# Reading a nanobody interface on the toxin ParE1

An arginine on one helix of ParE1, a toxin from Planktotalea frisia, offers a binder both a positive charge to pair with and a long stem to pack against. Beside it lies a nonpolar patch, bordered by aspartates. Our binder is a nanobody (VHH) of 122 residues.

Target sequence, possibly one domain of the protein: MSSFFVSDAASLRINEIYRCTRKTWGDPQARKYILGLFDLFDQLARRERPWRVIPAEFGVQGYFTQYEKHFLFWRKRKDGGISILSILAQNMDVANHLSSDAK

Starting nanobody: QVQLQESGGGSVQAGGSLTLSCAASGYTSRIVEMGWFRQAPGKENEGVAAIFRTVGIATYADSVKGRFTISRDNAKDTVYLRMNSLKPEDTAIYYCASRLPGNRDIDGYDYWGQGTQVTVSS

The two are predicted to dock like this:
Amino acid sequence: MSSFFVSDAASLRINEIYRCTRKTWGDPQARKYILGLFDLFDQLARRERPWRVIPAEFGVQGYFTQYEKHFLFWRKRKDGGISILSILAQNMDVANHLSSDAK
Amino acid sequence: QVQLQESGGGSVQAGGSLTLSCAASGYTSRIVEMGWFRQAPGKENEGVAAIFRTVGIATYADSVKGRFTISRDNAKDTVYLRMNSLKPEDTAIYYCASRLPGNRDIDGYDYWGQGTQVTVSS
């Protein structure tokens, strides 16, 4: 049974994404965005979507995948699932925020 | 492969309160959202409230905002609907529902409970 685990840092990022999307685009669009994100987590946990290795210069071991306007950062788990480390907007300082979230 | 069991329904006077519970069992680790729906006689099924399992984001129908609160206890795989300031218009069968990933209907849910009756007398 492959599953995903959402870290505390990633959970806070998802809540912020929801609030911002709702403020800009309304409740239906915000719900759609979050549901699509969880669909992606499930697909990655089952290795059904492509991914890339986090570039070494960011100092964090793991993988990333693009979802809409965000980068999703994750690692493989021993049980075969994944851990979601962070979700950052593409215009954010990835190096700084990713290392903080991954701790 | 998810089973949902509602409880807490009953009769109450207008202005009163009830709390509904929905316990999920089976393969609950894939549930991403749980919610409450209701259907009054002669009316269409109406979404009431929903909550995301892992992040706790809650949404409400306009007709219940400020009166109803959805909450979750992930250790028990249970969601609650606290209903305050009940009106006769809230009389309905209340259904719990759960959503798994990959459902193509944005408003659809994959597993449903059998429902619990709530009756509000004036």

Numbering runs sequentially along each chain and follows no antibody scheme. Every structure and binding outcome here is a prediction, with no measurement behind it.

At the start, the target's R31 forms salt bridges with the binder's E33 (CDR1) and D107 (CDR3). CDR2 covers the target's I14, Y18, I34, L35 and F38, while the binder's R30 pairs with the target's D42.

Each candidate is made from the best design so far, called the template, and its substitutions carry forward only if it improves on that template. Substituted positions always belong to the binder.

## 1. P101->Y

P101, in CDR3, rests against the target's D42. The tyrosine variant is predicted to perform on par with the template, which stays. Y101 keeps D42 and reaches the target's F4 and F38. Elsewhere the binder's T54 gains contact with F38, and its T59 and I106 pack against R31, but V55 loses a backbone hydrogen bond to the target's N15. Gains and losses may cancel.

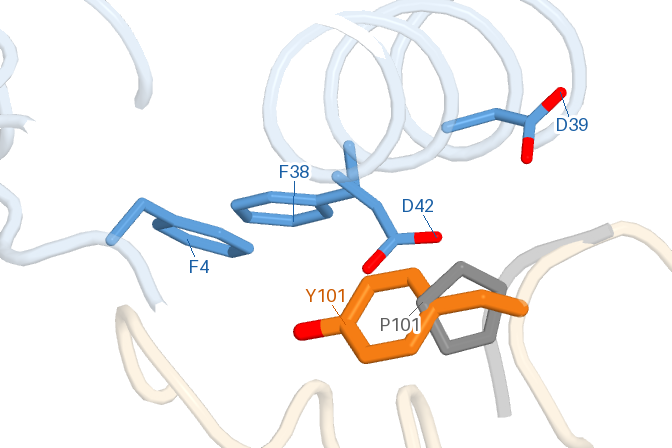
P101->Y near F4, F38, D39 and D42, with the old side chain gray, the new one orange and target residues blue. These views use one predicted model apiece and draw its polar contacts as dashes; only those that persist from model to model count as bonds in the text.

## 2. V32->F

V32, in CDR1, packs against the target's F38. Phenylalanine here strongly disfavors binding in the model. No reliable pose emerges, so we cannot read new contacts, but the ring is plausibly too large for the space valine fills.

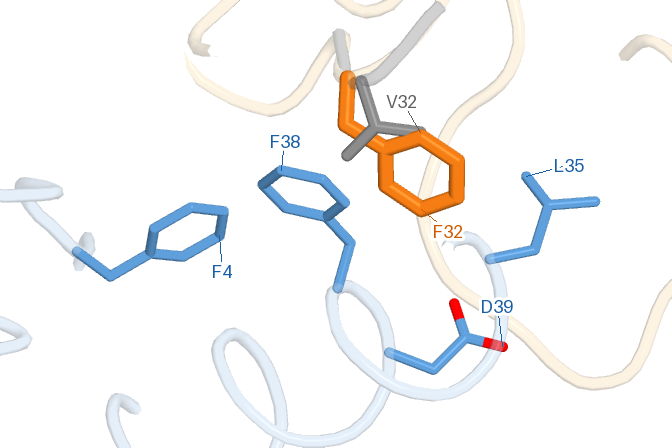
V32->F near the target's F4, L35, F38 and D39.

## 3. F52->M

F52, in CDR2, lies on the target's I34, L35 and F38. By the model's reckoning, the methionine variant is a stronger binder, and it becomes the template. M52 keeps those partners and adds R31. The binder's T54 meets F38, while V55 and I57 lose their contacts with the target's N15. A flexible nonpolar chain probably fits this helix face better than a rigid ring.

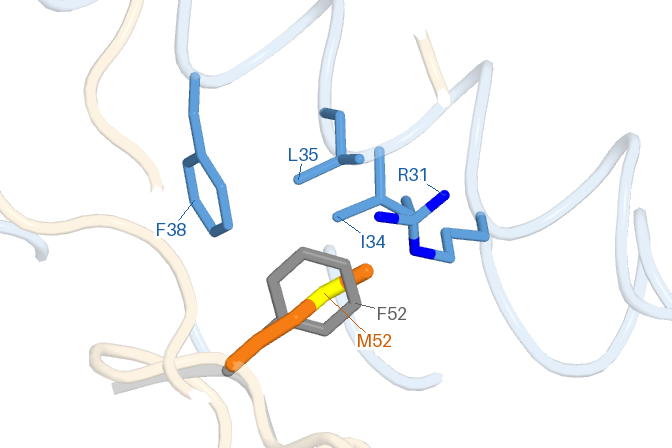
F52->M beside the target's R31, I34, L35 and F38.

## 4. I57->M/R99->E

I57, in CDR2, packs on the target's Y18. R99, in CDR3, leans on the target's L35 and sits close to the like charge of R31. The binder bearing both substitutions is predicted to underperform the template badly, and its pose is uncertain. Glutamate looks like a natural partner for R31, but with two changes we cannot say which is responsible.

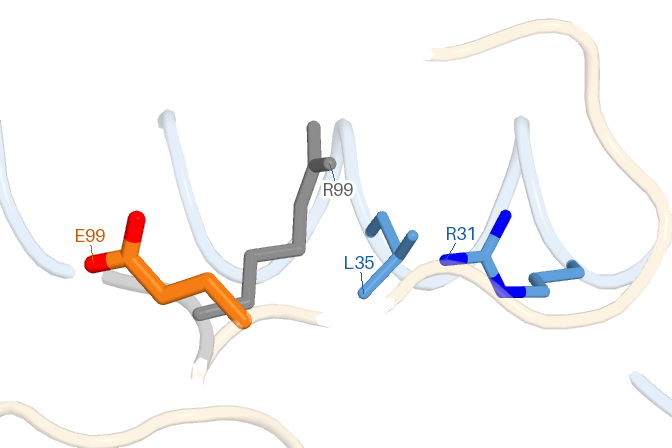
R99->E near the target's R31 and L35, with the variant laid onto the earlier design's pose.

## 5. Y109->W

Y109, in CDR3, initially hydrogen-bonded to the target's R31 but only grazes it in the template. The computed outcome for tryptophan is negative for binding. W109 also just brushes R31, so the contacts do not explain the decline.

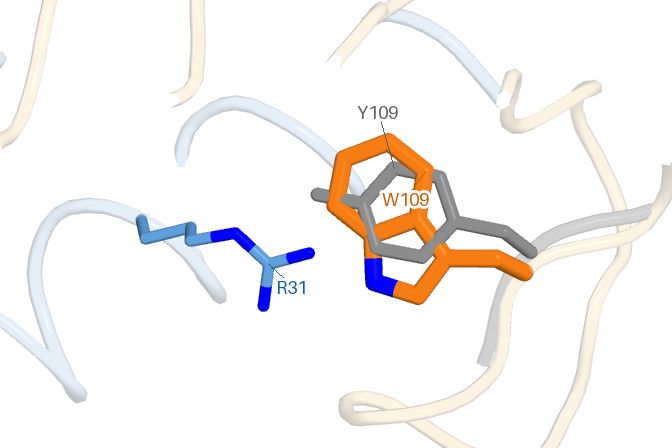
Y109->W beside the target's R31.

## 6. V55->D

V55, in CDR2, nestles against the target's S11, I14 and F38. With aspartate, predicted affinity is far lower than the template's, and the model finds no dependable placement. The likely cost is that of stripping water from a carboxylate in largely nonpolar surroundings.

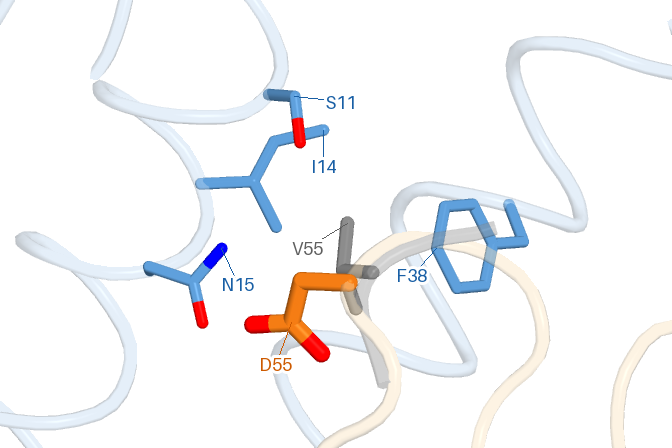
V55->D near the target's S11, I14, N15 and F38, with the variant laid onto the earlier design's pose.

## 7. I57->L/R99->M

We return to I57, on the target's Y18, and R99, on L35 near R31. Against the target, this variant is predicted to perform far worse than the template, with no trustworthy pose. Both replacements can pack against nonpolar surfaces, and methionine removes the like charge, yet that is not enough. Shape may matter at either position, though the effects cannot be separated.

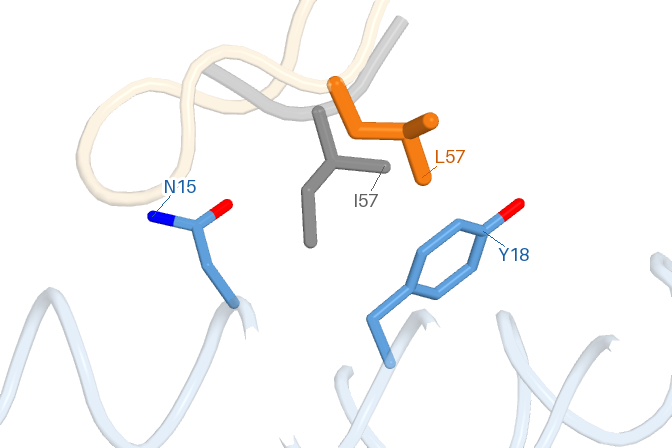
I57->L near the target's N15 and Y18.

## 8. P101->Y/R104->P

In CDR3, P101 touches the target's D42, while R104 has no lasting contact with the target. Together the substitutions favor binding in the model, and both enter the template.

Y101 again spans the target's F4, F38 and D42, and P104 makes no consistent contact. The binder's V32 gains L35 and its framework residue K65 forms a salt bridge with the target's D27, while D107 loses its bridge to R31. Proline may stiffen the loop in a shape that suits the tyrosine. However, tyrosine alone was tested before M52 arrived, and proline is not tested alone, so the credit belongs to the pair.

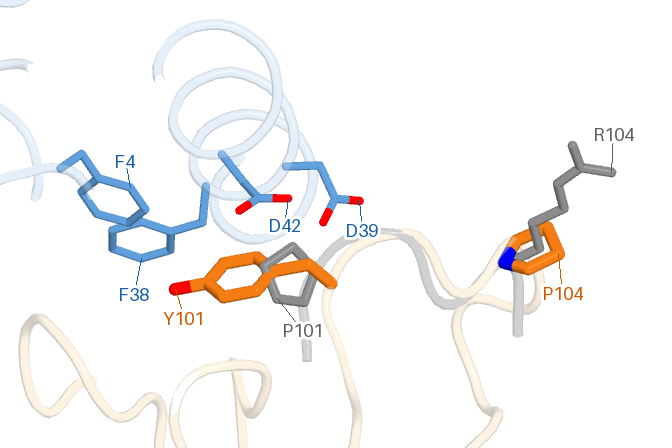
P101->Y/R104->P with the target's F4, F38, D39 and D42.

## 9. Y101->E

Y101 now covers the target's F4, F38 and D42. By the model's reckoning, the glutamate variant is a much weaker binder, and it cannot be placed with confidence. It gives up the aromatic ring and would bring negative charge toward the target's D39 and D42, both likely penalties.

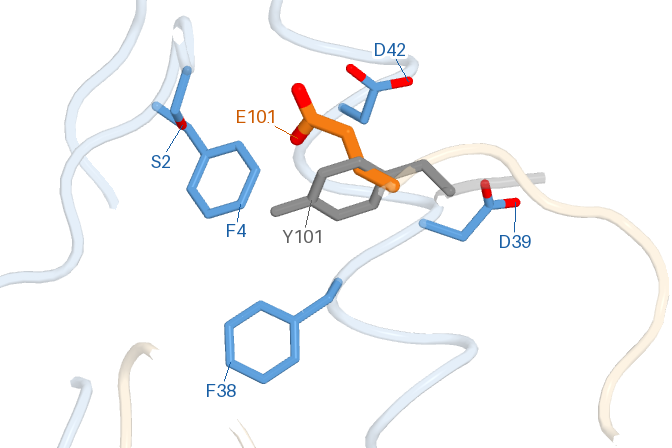
Y101->E near the target's S2, F4, F38, D39 and D42.

## 10. Y109->D

Y109 still makes only glancing contact with the target's R31. The binder bearing aspartate is predicted to underperform the template. D109 holds no stable contact with the target, so the opposite charges do not pair. Since tryptophan also falls short, tyrosine may help support CDR3 itself.

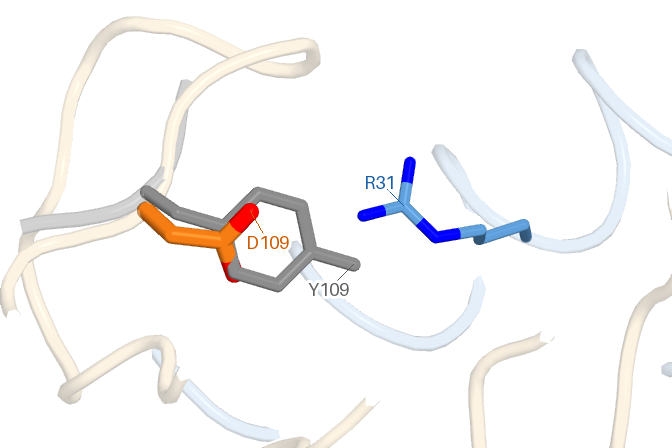
Y109->D near the target's R31.

## 11. E33->D/Y101->I

E33 forms a salt bridge with the target's R31, and Y101 packs on F4, F38 and D42. Computed against the template, the outcome is strongly negative for binding. Both new residues keep their predecessors' partners, but the binder's I106 loses its backbone hydrogen bond to R31. A shorter acid might displace R31, or isoleucine might cover the aromatics less well. Keeping the same partners does not guarantee the same fit.

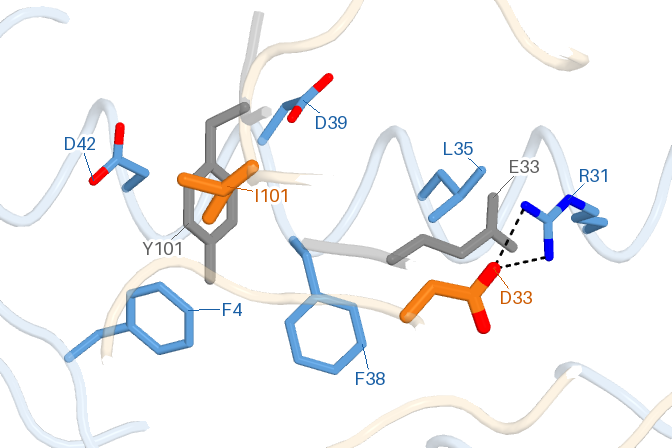
E33->D/Y101->I with the target's F4, R31, L35, F38, D39 and D42.

## 12. I106->S

I106, in CDR3, hydrogen-bonds through its backbone to the target's R31 and packs against K32. The serine variant has a far lower expected affinity. S106 keeps neither contact reliably, suggesting that the nonpolar side chain helps hold this stretch of loop against the helix.

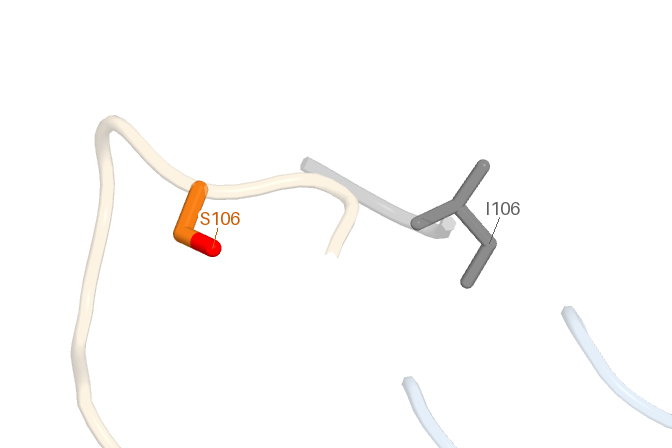
I106->S, with the old binder laid onto the new pose and no target residue close enough to draw.

## 13. I106->R

The same isoleucine, bonded to the target's R31 and resting on K32, now becomes arginine. This variant is predicted to perform worse than the template, though by less than the serine variant. R106 retains both contacts but brings positive charge close to K32. Its hydrocarbon stem probably replaces some of the packing, at the price of repulsion.

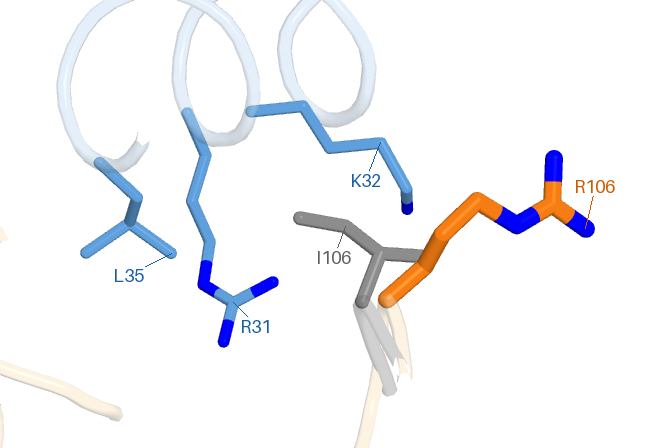
I106->R beside the target's R31, K32 and L35.

## 14. T54->I

T54, in CDR2, by now touches the target's V6 and F38. Isoleucine here is predicted to favor binding, and it joins the template. I54 keeps both partners and reaches the target's F4. It preserves threonine's branched shape while trading the hydroxyl for more hydrocarbon, which likely suits this nonpolar patch.

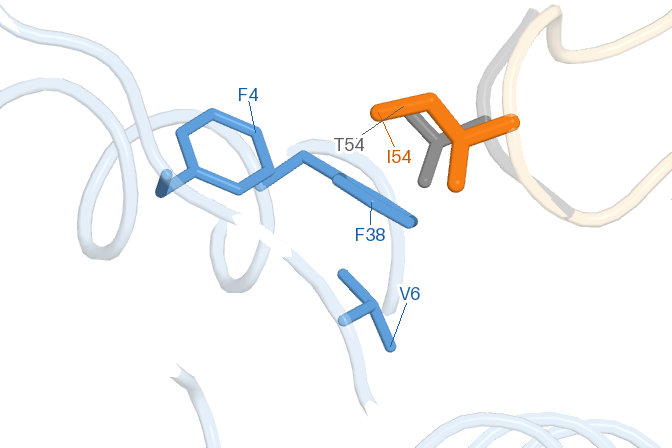
T54->I against the target's F4, V6 and F38.

## 15. I106->N

I106 retains its backbone bond to the target's R31 and its packing on K32. By the model's reckoning, the asparagine variant is a far weaker binder. N106 keeps both interactions, so the contacts alone do not account for this. Serine, arginine and asparagine together suggest that the position needs nonpolar bulk.

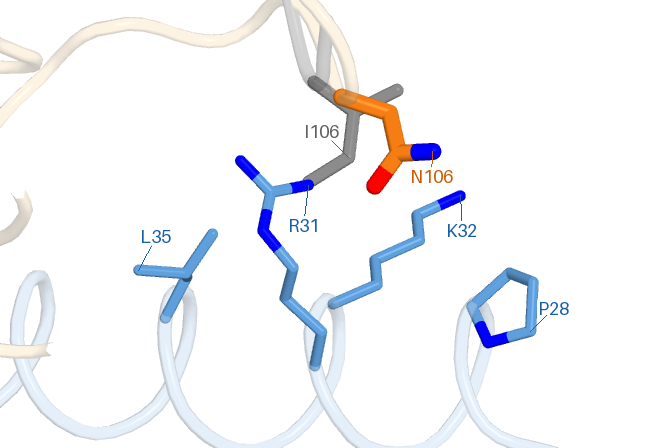
I106->N near the target's P28, R31, K32 and L35.

## 16. E33->R/I57->V

E33 pairs with the target's R31, and I57 now packs on both Y18 and I34. The binder bearing these substitutions is predicted to fall far behind the template, with no convincing pose. Charge reversal would turn a salt bridge into repulsion, and valine would offer less packing surface. Either or both could be responsible.

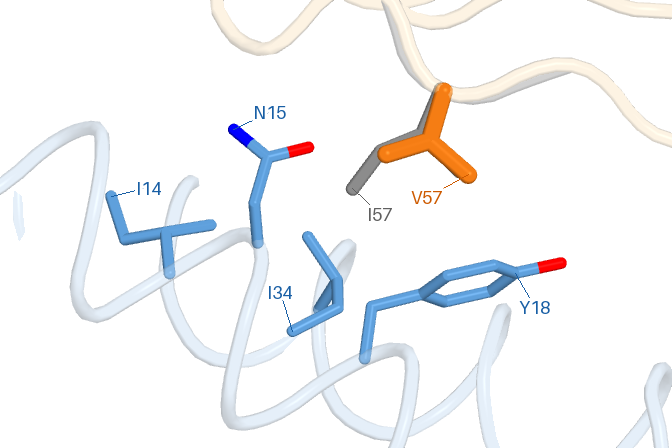
I57->V near the target's I14, N15, Y18 and I34, with the variant laid onto the earlier design's pose.

## 17. R99->H

R99 still lies on the target's L35, near R31. The computed outcome for histidine is strongly negative for binding. H99 hardly reaches L35, and although the binder's I106 gains L35 and D107 regains its salt bridge to R31, these do not compensate. Glutamate and methionine also appeared in poorly scoring candidates, so arginine's particular reach and polar tip may be useful despite the neighboring charge.

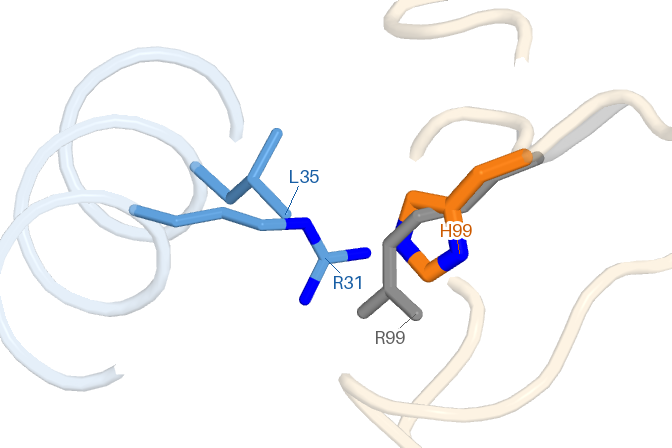
R99->H near the target's R31 and L35.

## What ParE1 asks of a binder

The best design is candidate 14, carrying F52->M/T54->I/P101->Y/R104->P. It is predicted to bind far better than the starting nanobody, and its interface is modelled with confidence.

Final sequence: QVQLQESGGGSVQAGGSLTLSCAASGYTSRIVEMGWFRQAPGKENEGVAAIMRIVGIATYADSVKGRFTISRDNAKDTVYLRMNSLKPEDTAIYYCASRLYGNPDIDGYDYWGQGTQVTVSS

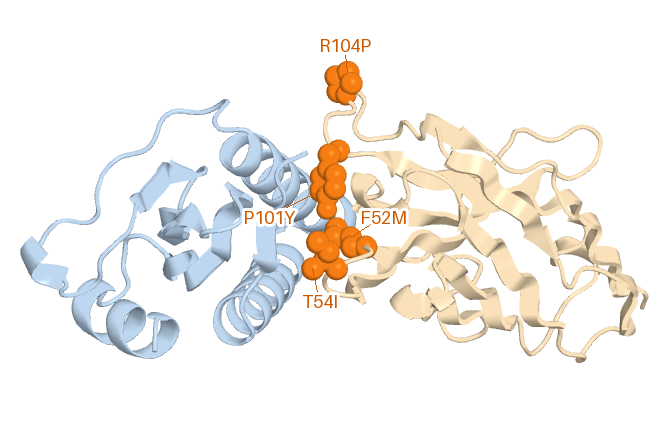
The whole final complex, with the target pale blue, the binder pale orange and the side chains that differ from the start as orange spheres.

The predictions favor well-fitted nonpolar cover around the target's F38. The binder supplies it with small V32 and V55, branched I54 reaching F4 and V6, and aromatic Y101, favored together with P104. Flexible M52 lies along R31, I34 and L35. I57 covers Y18 and I34, though it was never varied alone.

Around the target's R31, the predictions favor keeping E33 for the salt bridge and I106 for its backbone bond and packing on K32, along with R99 and Y109. At the edges, the binder's R30 pairs with D42, K65 pairs with D27 and the G102 backbone bonds to D39, though none of these positions was tested.

The predictions argue against a large ring at binder position 32, acids at 55 or 101, and polar or positive side chains at 106. They also caution against replacing a residue merely because it sits near a like charge or seems to touch very little.